The target was the DUF4176 domain-containing protein from Allobaculum stercoricanis.

Target sequence: MKDFLPLGTIVTLKGGSKRVMIVGRLQQETNNQMIYDYSAVCWPEGMIDSKQVYLFNHEDLAMIWFIGYQDQEEFEVRASLERECSKLNRQSTSL

Starting nanobody, numbered sequentially along the chain: DVQLVESGGGLVQPGGSLRLSCAASESTFSYYYMAWYRQGPGEQRELVAVIDSHGHTFYADSVKGRFTISRDNAKNMVYLLMSNLRPEDTAVYYCNRFYGEPWGQGTQVTVSS

Folding the sequences together gives this model.
């Protein structure tokens, strides 16, 4: 079962070295039906262009640099996302 | 308020092994990502290993293949098994949910011949 990273988590992805910060989870790309585990912006630049976000899946993670804030409220949302993810049977779009 | 107590550090020769323990005071511990951090003399604290609520792990490149993080949710424990220790692993080791949470006292690991 997938355990989503908390918002604000900073990671690098396989094949790259740029750090990104997670700002969304279980995100649908605007122009298609593809659903990704995460949306992120460049660290430390943030959201420079609202149309330029990174979309990726948990399997794409290489390294965690910082774990975002966790409390009961965040956990409840995370559990809801896990349930929704299981229902959708969504597949990773990157291998 | 969650309290975390690190233990198991000590003096060890290069190539040796140690197992660190982290005890949590609260049963909700099982729902959190947990991590080990370390801080060497005059250095910034760095993330060493991460474990999610389902037992999936991530490691810093400097320790990959040598360190193993694990958890026992029934006992509210997180562990760090350190093998093939090197002098550069000398540091105070801390466990925590995320950077910026109040830190415990940590446990000192010294690797020296």
């Amino acid at each position: 079962m997938k355990d989503f990273l908390p918002l604000g988590t900073i990671v690098t992805l396989k094949g790259g070295s740029k750090r990104v910060m997670i700002v969304g989870r279980l995100q649908q790309e605007t122009n298609n039906q593809m659903i990704y585990d995460y949306s992120a912006v460049c660290w430390p630049e943030g959201m420079i262009d609202s149309k330029q976000v990174y979309l990726f899946n948990h399997e794409d993670l290489a390294m965690i640099w910082f774990i975002g804030y966790q409390d009961q409220e965040e956990f409840e949302v995370r559990a809801s996302l896990e349930r929704e993810c299981s229902k959708l049977n969504r597949q990773s779009t990157s291998l | 308020d969650v309290q975390l107590v690190e233990s198991g550090g000590g003096l060890v020769q290069p190539g040796g092994s140690l197992r660190l323990s982290c005890a949590a005071s609260e049963s909700t511990f099982s729902y959190y990502y947990m991590a080990w951090y370390r801080q060497g003399p005059g250095e910034q604290r760095e993330l060493v290993a991460v474990i999610d609520s389902h037992g999936h792990t991530f490691y810093a490149d400097s320790v990959k293949g040598r360190f193993t993080i694990s958890r026992d949710n029934a006992k509210n424990m997180v562990y760090l098994l350190m093998s093939n220790l090197r002098p550069e692993d000398t540091a105070v080791y801390y466990c925590n949910r995320f950077y910026g949470e109040p830190w415990g006292q940590g446990t000192q690991v010294t690797v020296s011949s």

All structures and binding effects here were computed, and none was measured.

As far as binding the target goes, Y31Q+F98G was predicted to be beneficial. In the binder's CDR1, Gln31 lay against target Phe75 and kept a backbone hydrogen bond to target Arg78, just as Tyr31 had. In CDR3, Phe98 had rested on target Ile67 and Tyr69, whereas Gly98 only grazed Ile67. Neither aromatic ring seemed essential, though the contacts did not explain the gain. This candidate became the running best.

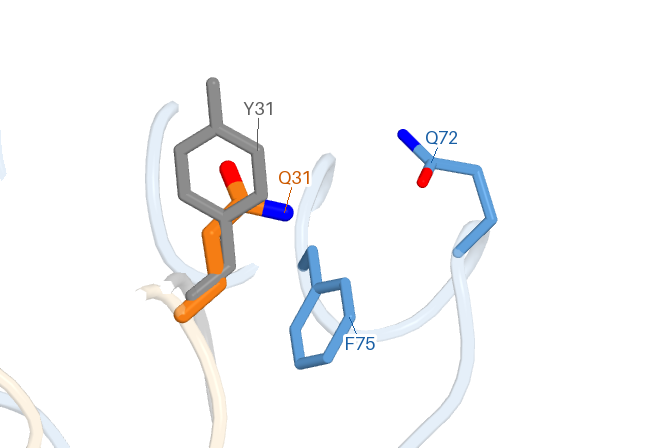
Y31Q beside target Gln72 and Phe75, with the old side chain in gray, the new one in orange and target residues in blue. The close-ups each come from a single predicted structure, whose polar contacts are dashed; some don't hold up in repeat predictions, and the text doesn't count them.

The Y32I+S53Y substitutions reduced predicted affinity for the target. Binder Tyr32 had lain against target Gln70 and Phe75, but the shorter Ile32 made only glancing contact with Gln70 and Arg78. In CDR2, Tyr53 gave up the hydrogen bonds of Ser53 to target Asp3, instead leaning on Asp3 and Arg78 and bonding to Glu82. Either loss could have outweighed the new contacts, and both substitutions were dropped.

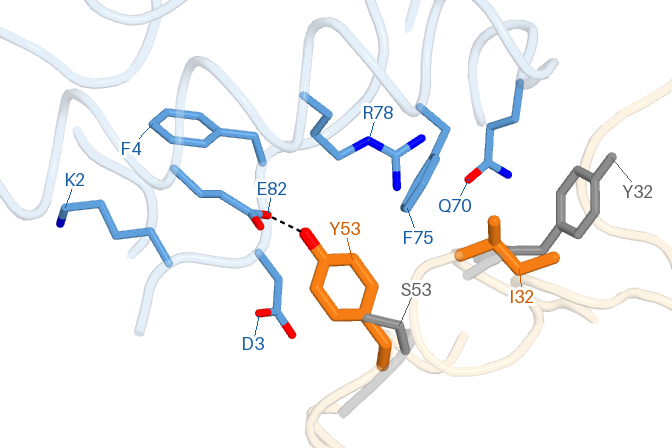
Y32I+S53Y with target Asp3, Gln70, Phe75, Arg78 and Glu82.

Computed for T28Y+D52T: tighter binding to the target. Thr28 in CDR1 had hardly reached target Gln72 and Phe75, while the longer Tyr28 rested on Gln72 and hydrogen-bonded to it. In CDR2, Asp52 had placed its negative charge next to that of target Asp3. Neutral Thr52 kept the contact and replaced the likely repulsion with a hydrogen bond. Both changes made chemical sense, but their shares could not be separated. The pair was carried into the running best.

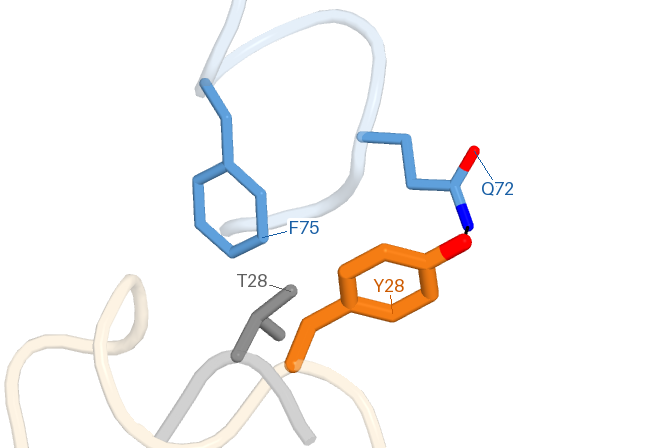
T28Y near target Gln72 and Phe75.

For binding the target, Q31R+Y33F was predicted to be about neutral. Binder Arg31 kept the contacts of Gln31 and added a hydrogen bond to the backbone of target Phe75. Tyr33, also in CDR1, had touched target Asp3, Phe4, Leu5, Pro6, Ile67, Gln70 and Arg78, with a hydrogen bond to the Phe4 backbone and another from its own backbone to Gln70. Phe33 lost the Phe4 bond and the Ile67 contact but kept the rest. The tyrosine hydroxyl may have mattered little, or Arg31 may have offset its removal. The running best was unchanged.

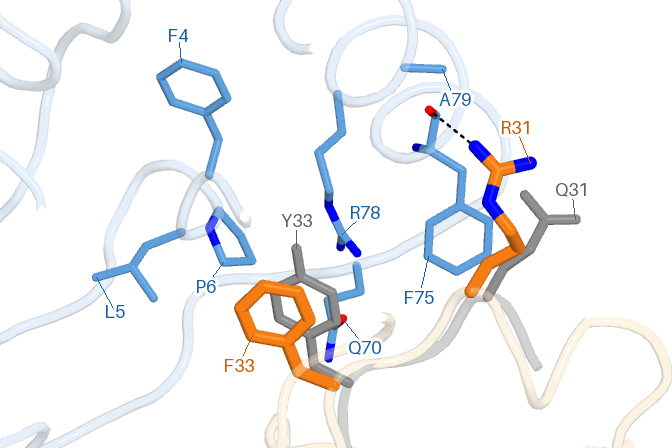
Q31R+Y33F among target Phe4, Leu5, Pro6, Gln70, Phe75 and Arg78.

The Y33S substitution lowered the modelled affinity for the target. Binder Ser33 retained only the contact with target Ile67 and the backbone hydrogen bond to Gln70, and framework Leu47 came away from target Ile64 and Trp65. A small polar side chain probably left the nonpolar surface of target Leu5 and Pro6 poorly covered. Tyr33 stayed.

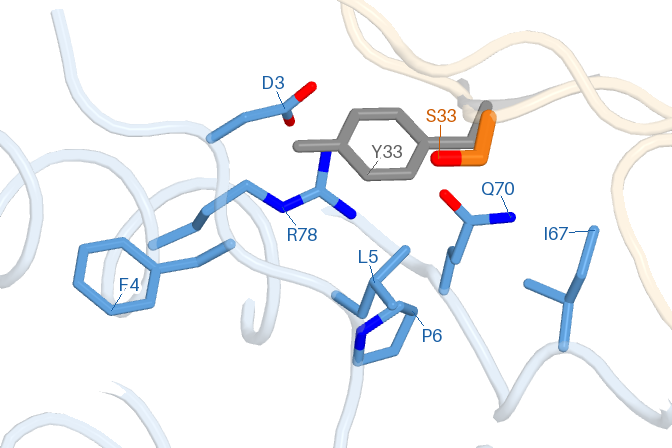
Y33S facing target Leu5, Pro6, Ile67 and Gln70.

Computed for Y33S+Y99I: weaker binding to the target. This time binder Ser33 held nothing but its backbone bond to target Gln70. In CDR3, Ile99 sat against target Phe66 as Tyr99 had. Since Y33S alone had already been unfavorable, this candidate said little about position 99, and it was set aside.

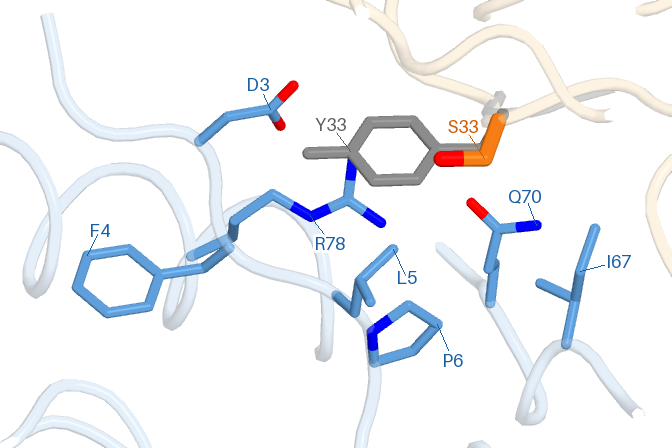
Y33S with target Asp3 through Pro6, Ile67, Gln70 and Arg78.

As far as binding the target goes, H54Y+F58V was predicted to be strongly detrimental. The candidate could not be placed reliably on the target, so there were no new contacts to read. In the running best, CDR2 His54 touched target Met1 and Asp3 and hydrogen-bonded to Asp3, while binder Phe58 covered target His58, Leu61 and Ile64. Valine may have been too small for that largely hydrophobic patch, but the two effects could not be told apart. Neither substitution was kept.

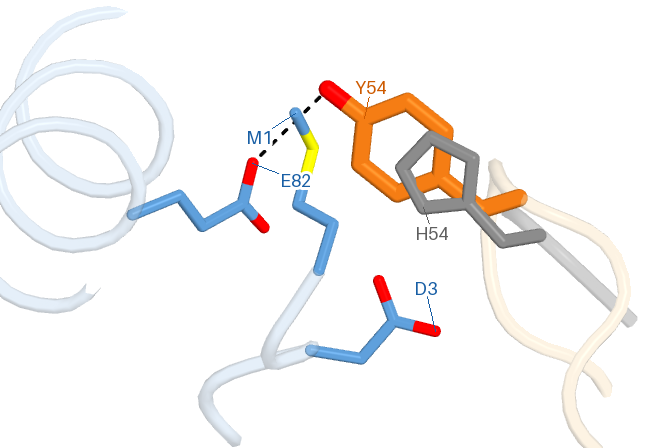
H54Y near target Met1, Asp3 and Glu82.

The Y28H+Y33W substitutions decreased the expected affinity for the target. Binder His28 lost the hydrogen bond of Tyr28 to target Gln72 and only brushed Gln72 and Phe75. Trp33 still met target Asp3, Phe4 and Leu5 and kept its backbone bond to Gln70, but lost the Phe4 hydrogen bond and its packing against Pro6, Ile67, Gln70 and Arg78. The larger ring thus touched less of the target, suggesting a poor fit, though His28 may have shared the blame. Both tyrosines stayed.

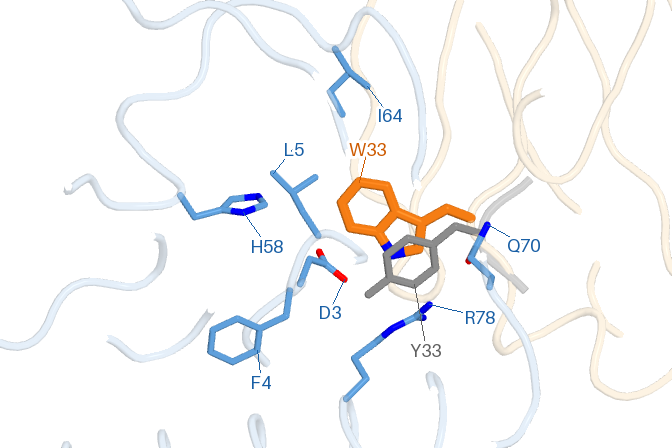
Y33W with target Asp3, Phe4, Leu5, Gln70 and Arg78.

Computed for Y32F+Y33G: much weaker binding to the target. No trustworthy complex emerged. Phe32 removed only a hydroxyl from the binder ring that had met target Gln70 and Phe75, whereas Gly33 removed a whole side chain and could have loosened CDR1. The earlier serine result made glycine a plausible cause, without clearing Phe32. The candidate was discarded.

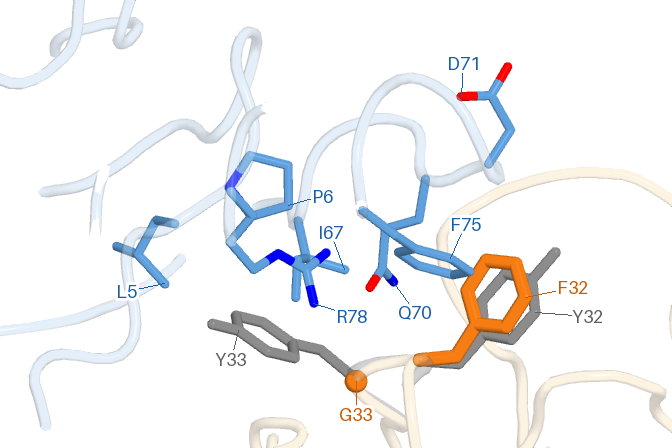
Y32F+Y33G laid onto the earlier design's pose, near target Leu5, Pro6, Ile67, Gln70 and Phe75.

In terms of target binding, Q31M+H54Y was modelled as detrimental. Binder Met31 reproduced the contacts of Gln31 with target Phe75 and Arg78. Tyr54 still touched target Met1 and Asp3, but traded the hydrogen bond of His54 to Asp3 for a bond and contact with Glu82. Binder Tyr33 also slipped off target Ile67. These modest shifts did not clearly explain the decline, and the running best stood.

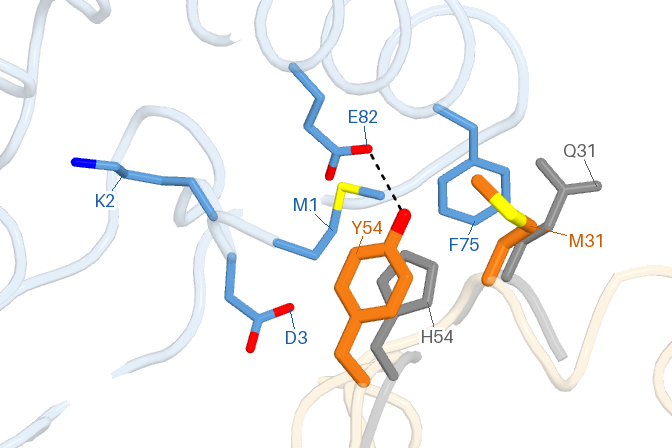
Q31M+H54Y with target Met1, Asp3, Phe75 and Glu82.

The Y33N+F58I substitutions reduced computed affinity for the target. Binder Asn33 gained a side-chain hydrogen bond to target Gln70 but abandoned every other partner of Tyr33. Ile58 stayed on target Leu61 and Ile64, exchanging target His58 for Met63. As with serine, a small polar residue at binder position 33 seemed a poor replacement for broad packing, although Ile58 may also have cost something. Neither was adopted.

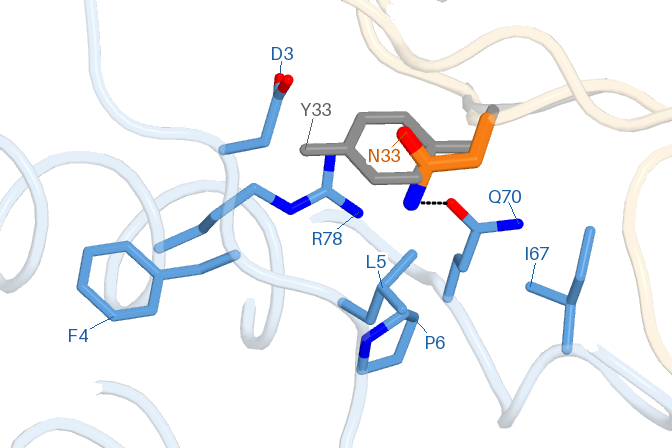
Y33N among target Asp3 through Pro6, Ile67, Gln70 and Arg78.

Computed for Y32R: weaker binding to the target. Binder Arg32 kept the contact with target Phe75 and hydrogen-bonded to the backbone of Gln70, but no longer lay against Gln70 as Tyr32 had. Neighboring Tyr33 lost target Ile67. A flexible, charged chain apparently suited this spot less well than the flat tyrosine ring, which was retained.

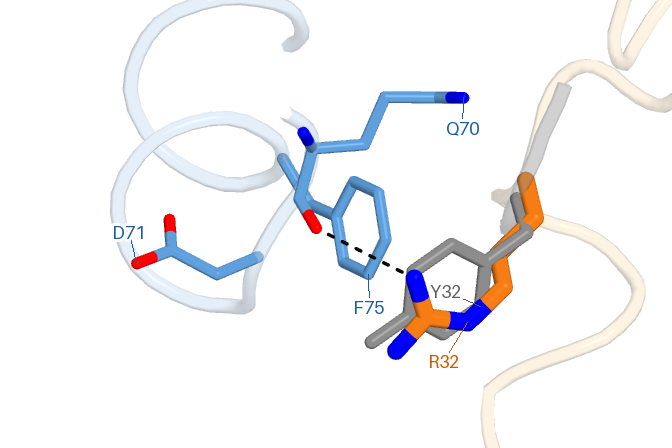
Y32R beside target Gln70, Asp71 and Phe75.

As far as binding the target goes, Y33I was predicted to be beneficial. Binder Ile33 let go of target Asp3 and Phe4, including the hydrogen bond to Phe4, yet kept Leu5, Pro6, Ile67, Gln70, Arg78 and the backbone bond to Gln70. Nearby, binder Val50 regained target Ile67, and His54 moved its hydrogen bond from target Asp3 to Glu82. A compact hydrophobic side chain seemed to cover the nonpolar part of this site, as serine and asparagine had not, while perhaps fitting more easily than an aromatic ring. This candidate became the running best.

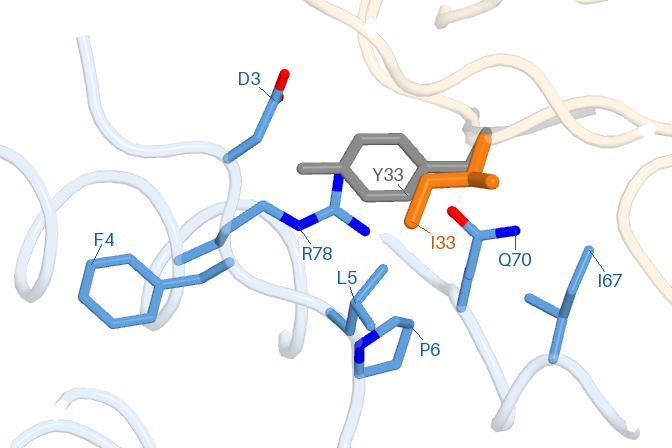
Y33I with target Leu5, Pro6, Ile67, Gln70 and Arg78.

The T52H substitution sharply reduced predicted affinity for the target. Binder His52 still touched target Asp3, but exchanged the hydrogen bond of Thr52 to Asp3 for one to the Phe4 backbone. The lost bond and the bulkier ring may both have hurt, though the contacts did not account for so large a drop. Thr52 stayed.

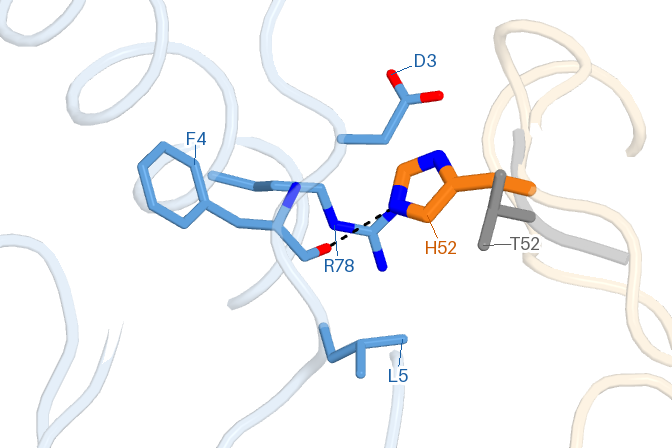
T52H near target Asp3, Phe4, Leu5 and Arg78.

Computed for T52E: weaker binding to the target. Binder Glu52 lost the hydrogen bond to target Asp3 and put a negative charge back beside it, much as the original Asp52 had. New hydrogen bonds from Glu52 to target His58 and from binder Ser53 to Asp3 apparently did not offset this. The substitution was not kept.

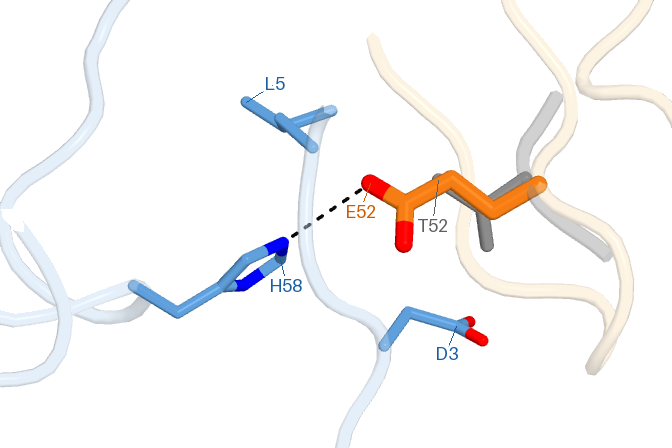
T52E with target Asp3, Leu5 and His58.

For binding the target, T52S was expected to be detrimental. Binder Ser52 preserved the hydrogen bond to target Asp3 but not the packing against it, even as binder His56 moved in to contact Asp3. Serine is threonine without the methyl group, so that group probably contributed by filling space or steadying the hydroxyl. The running best kept Thr52.

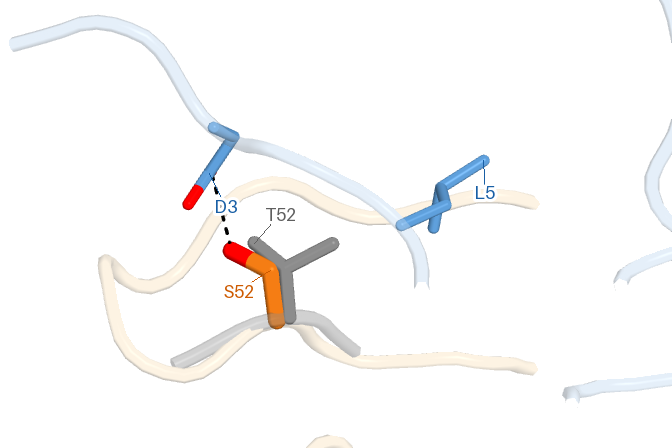
T52S beside target Asp3 and Leu5.

The Y32F+F58L substitutions greatly reduced modelled affinity for the target. Binder Phe32 stayed on target Gln70 but left Phe75 for Asp71, while Leu58 touched target Leu61 and Ile64 as Phe58 had. Elsewhere, binder Tyr28 lost its bond to target Gln72 and its contact with Phe75, and His54 lost target Glu82. Binder Tyr59 gained a backbone-to-backbone hydrogen bond with target Ile64. The nanobody appeared to have shifted away from the helical residues of the target site, an effect that could not be assigned to either substitution. Both were dropped.

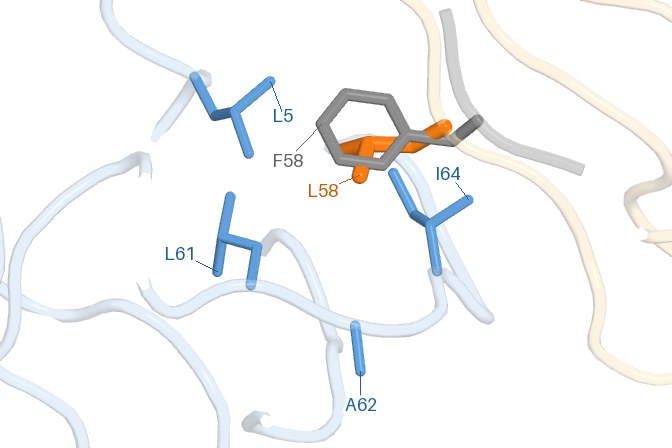
F58L with target Leu5, Leu61, Ala62 and Ile64.

The best design overall was the Y33I candidate, carrying T28Y+Y31Q+Y33I+D52T+F98G relative to the start. It was predicted to bind far better than the starting nanobody, with moderate confidence in the modelled interface.

Final sequence: DVQLVESGGGLVQPGGSLRLSCAASESYFSQYIMAWYRQGPGEQRELVAVITSHGHTFYADSVKGRFTISRDNAKNMVYLLMSNLRPEDTAVYYCNRGYGEPWGQGTQVTVSS

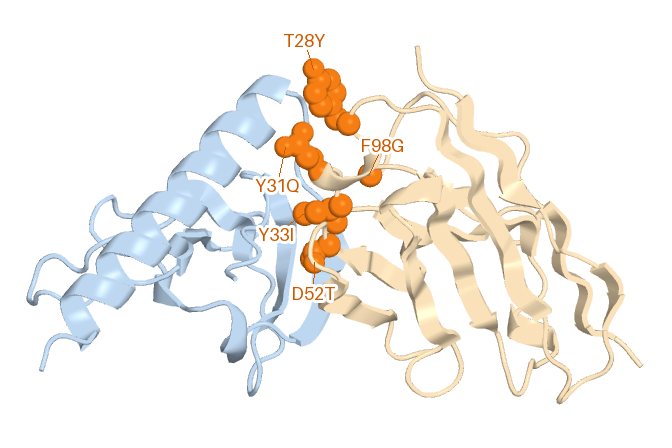
The whole final complex, with the target in pale blue, the binder in pale orange and the side chains that differ from the start as orange spheres.

The predictions favored a medium-sized hydrophobic residue, isoleucine, at binder position 33, against target Leu5, Pro6 and Ile67, with its backbone bonded to Gln70. Beside target Asp3, they favored threonine at binder position 52, which was small and uncharged and offered both a hydrogen bond and packing. Toward the target's helical residues, the preferred design had Tyr28 reaching Gln72 and Tyr32 spanning Gln70 and Phase75's ring, while binder position 31 made similar contacts with several different side chains. Binder Leu47, Val50, Phe58 and Tyr99 covered the hydrophobic stretch of target Leu61, Ile64, Trp65, Phe66 and Ile67. Binder His54 bonded to target Glu82, and the backbone of Arg97 to target Gln70, while position 98 did not appear to need a ring.

The predictions disfavored negative charge, a bulky ring or loss of the methyl group at binder position 52, as well as serine at 33 and arginine at 32. Candidates with glycine, asparagine or tryptophan at 33, isoleucine or phenylalanine at 32, histidine at 28, tyrosine at 53 or 54, or an aliphatic residue at 58 also scored lower, but those changes always came in pairs, so the case against each was less certain.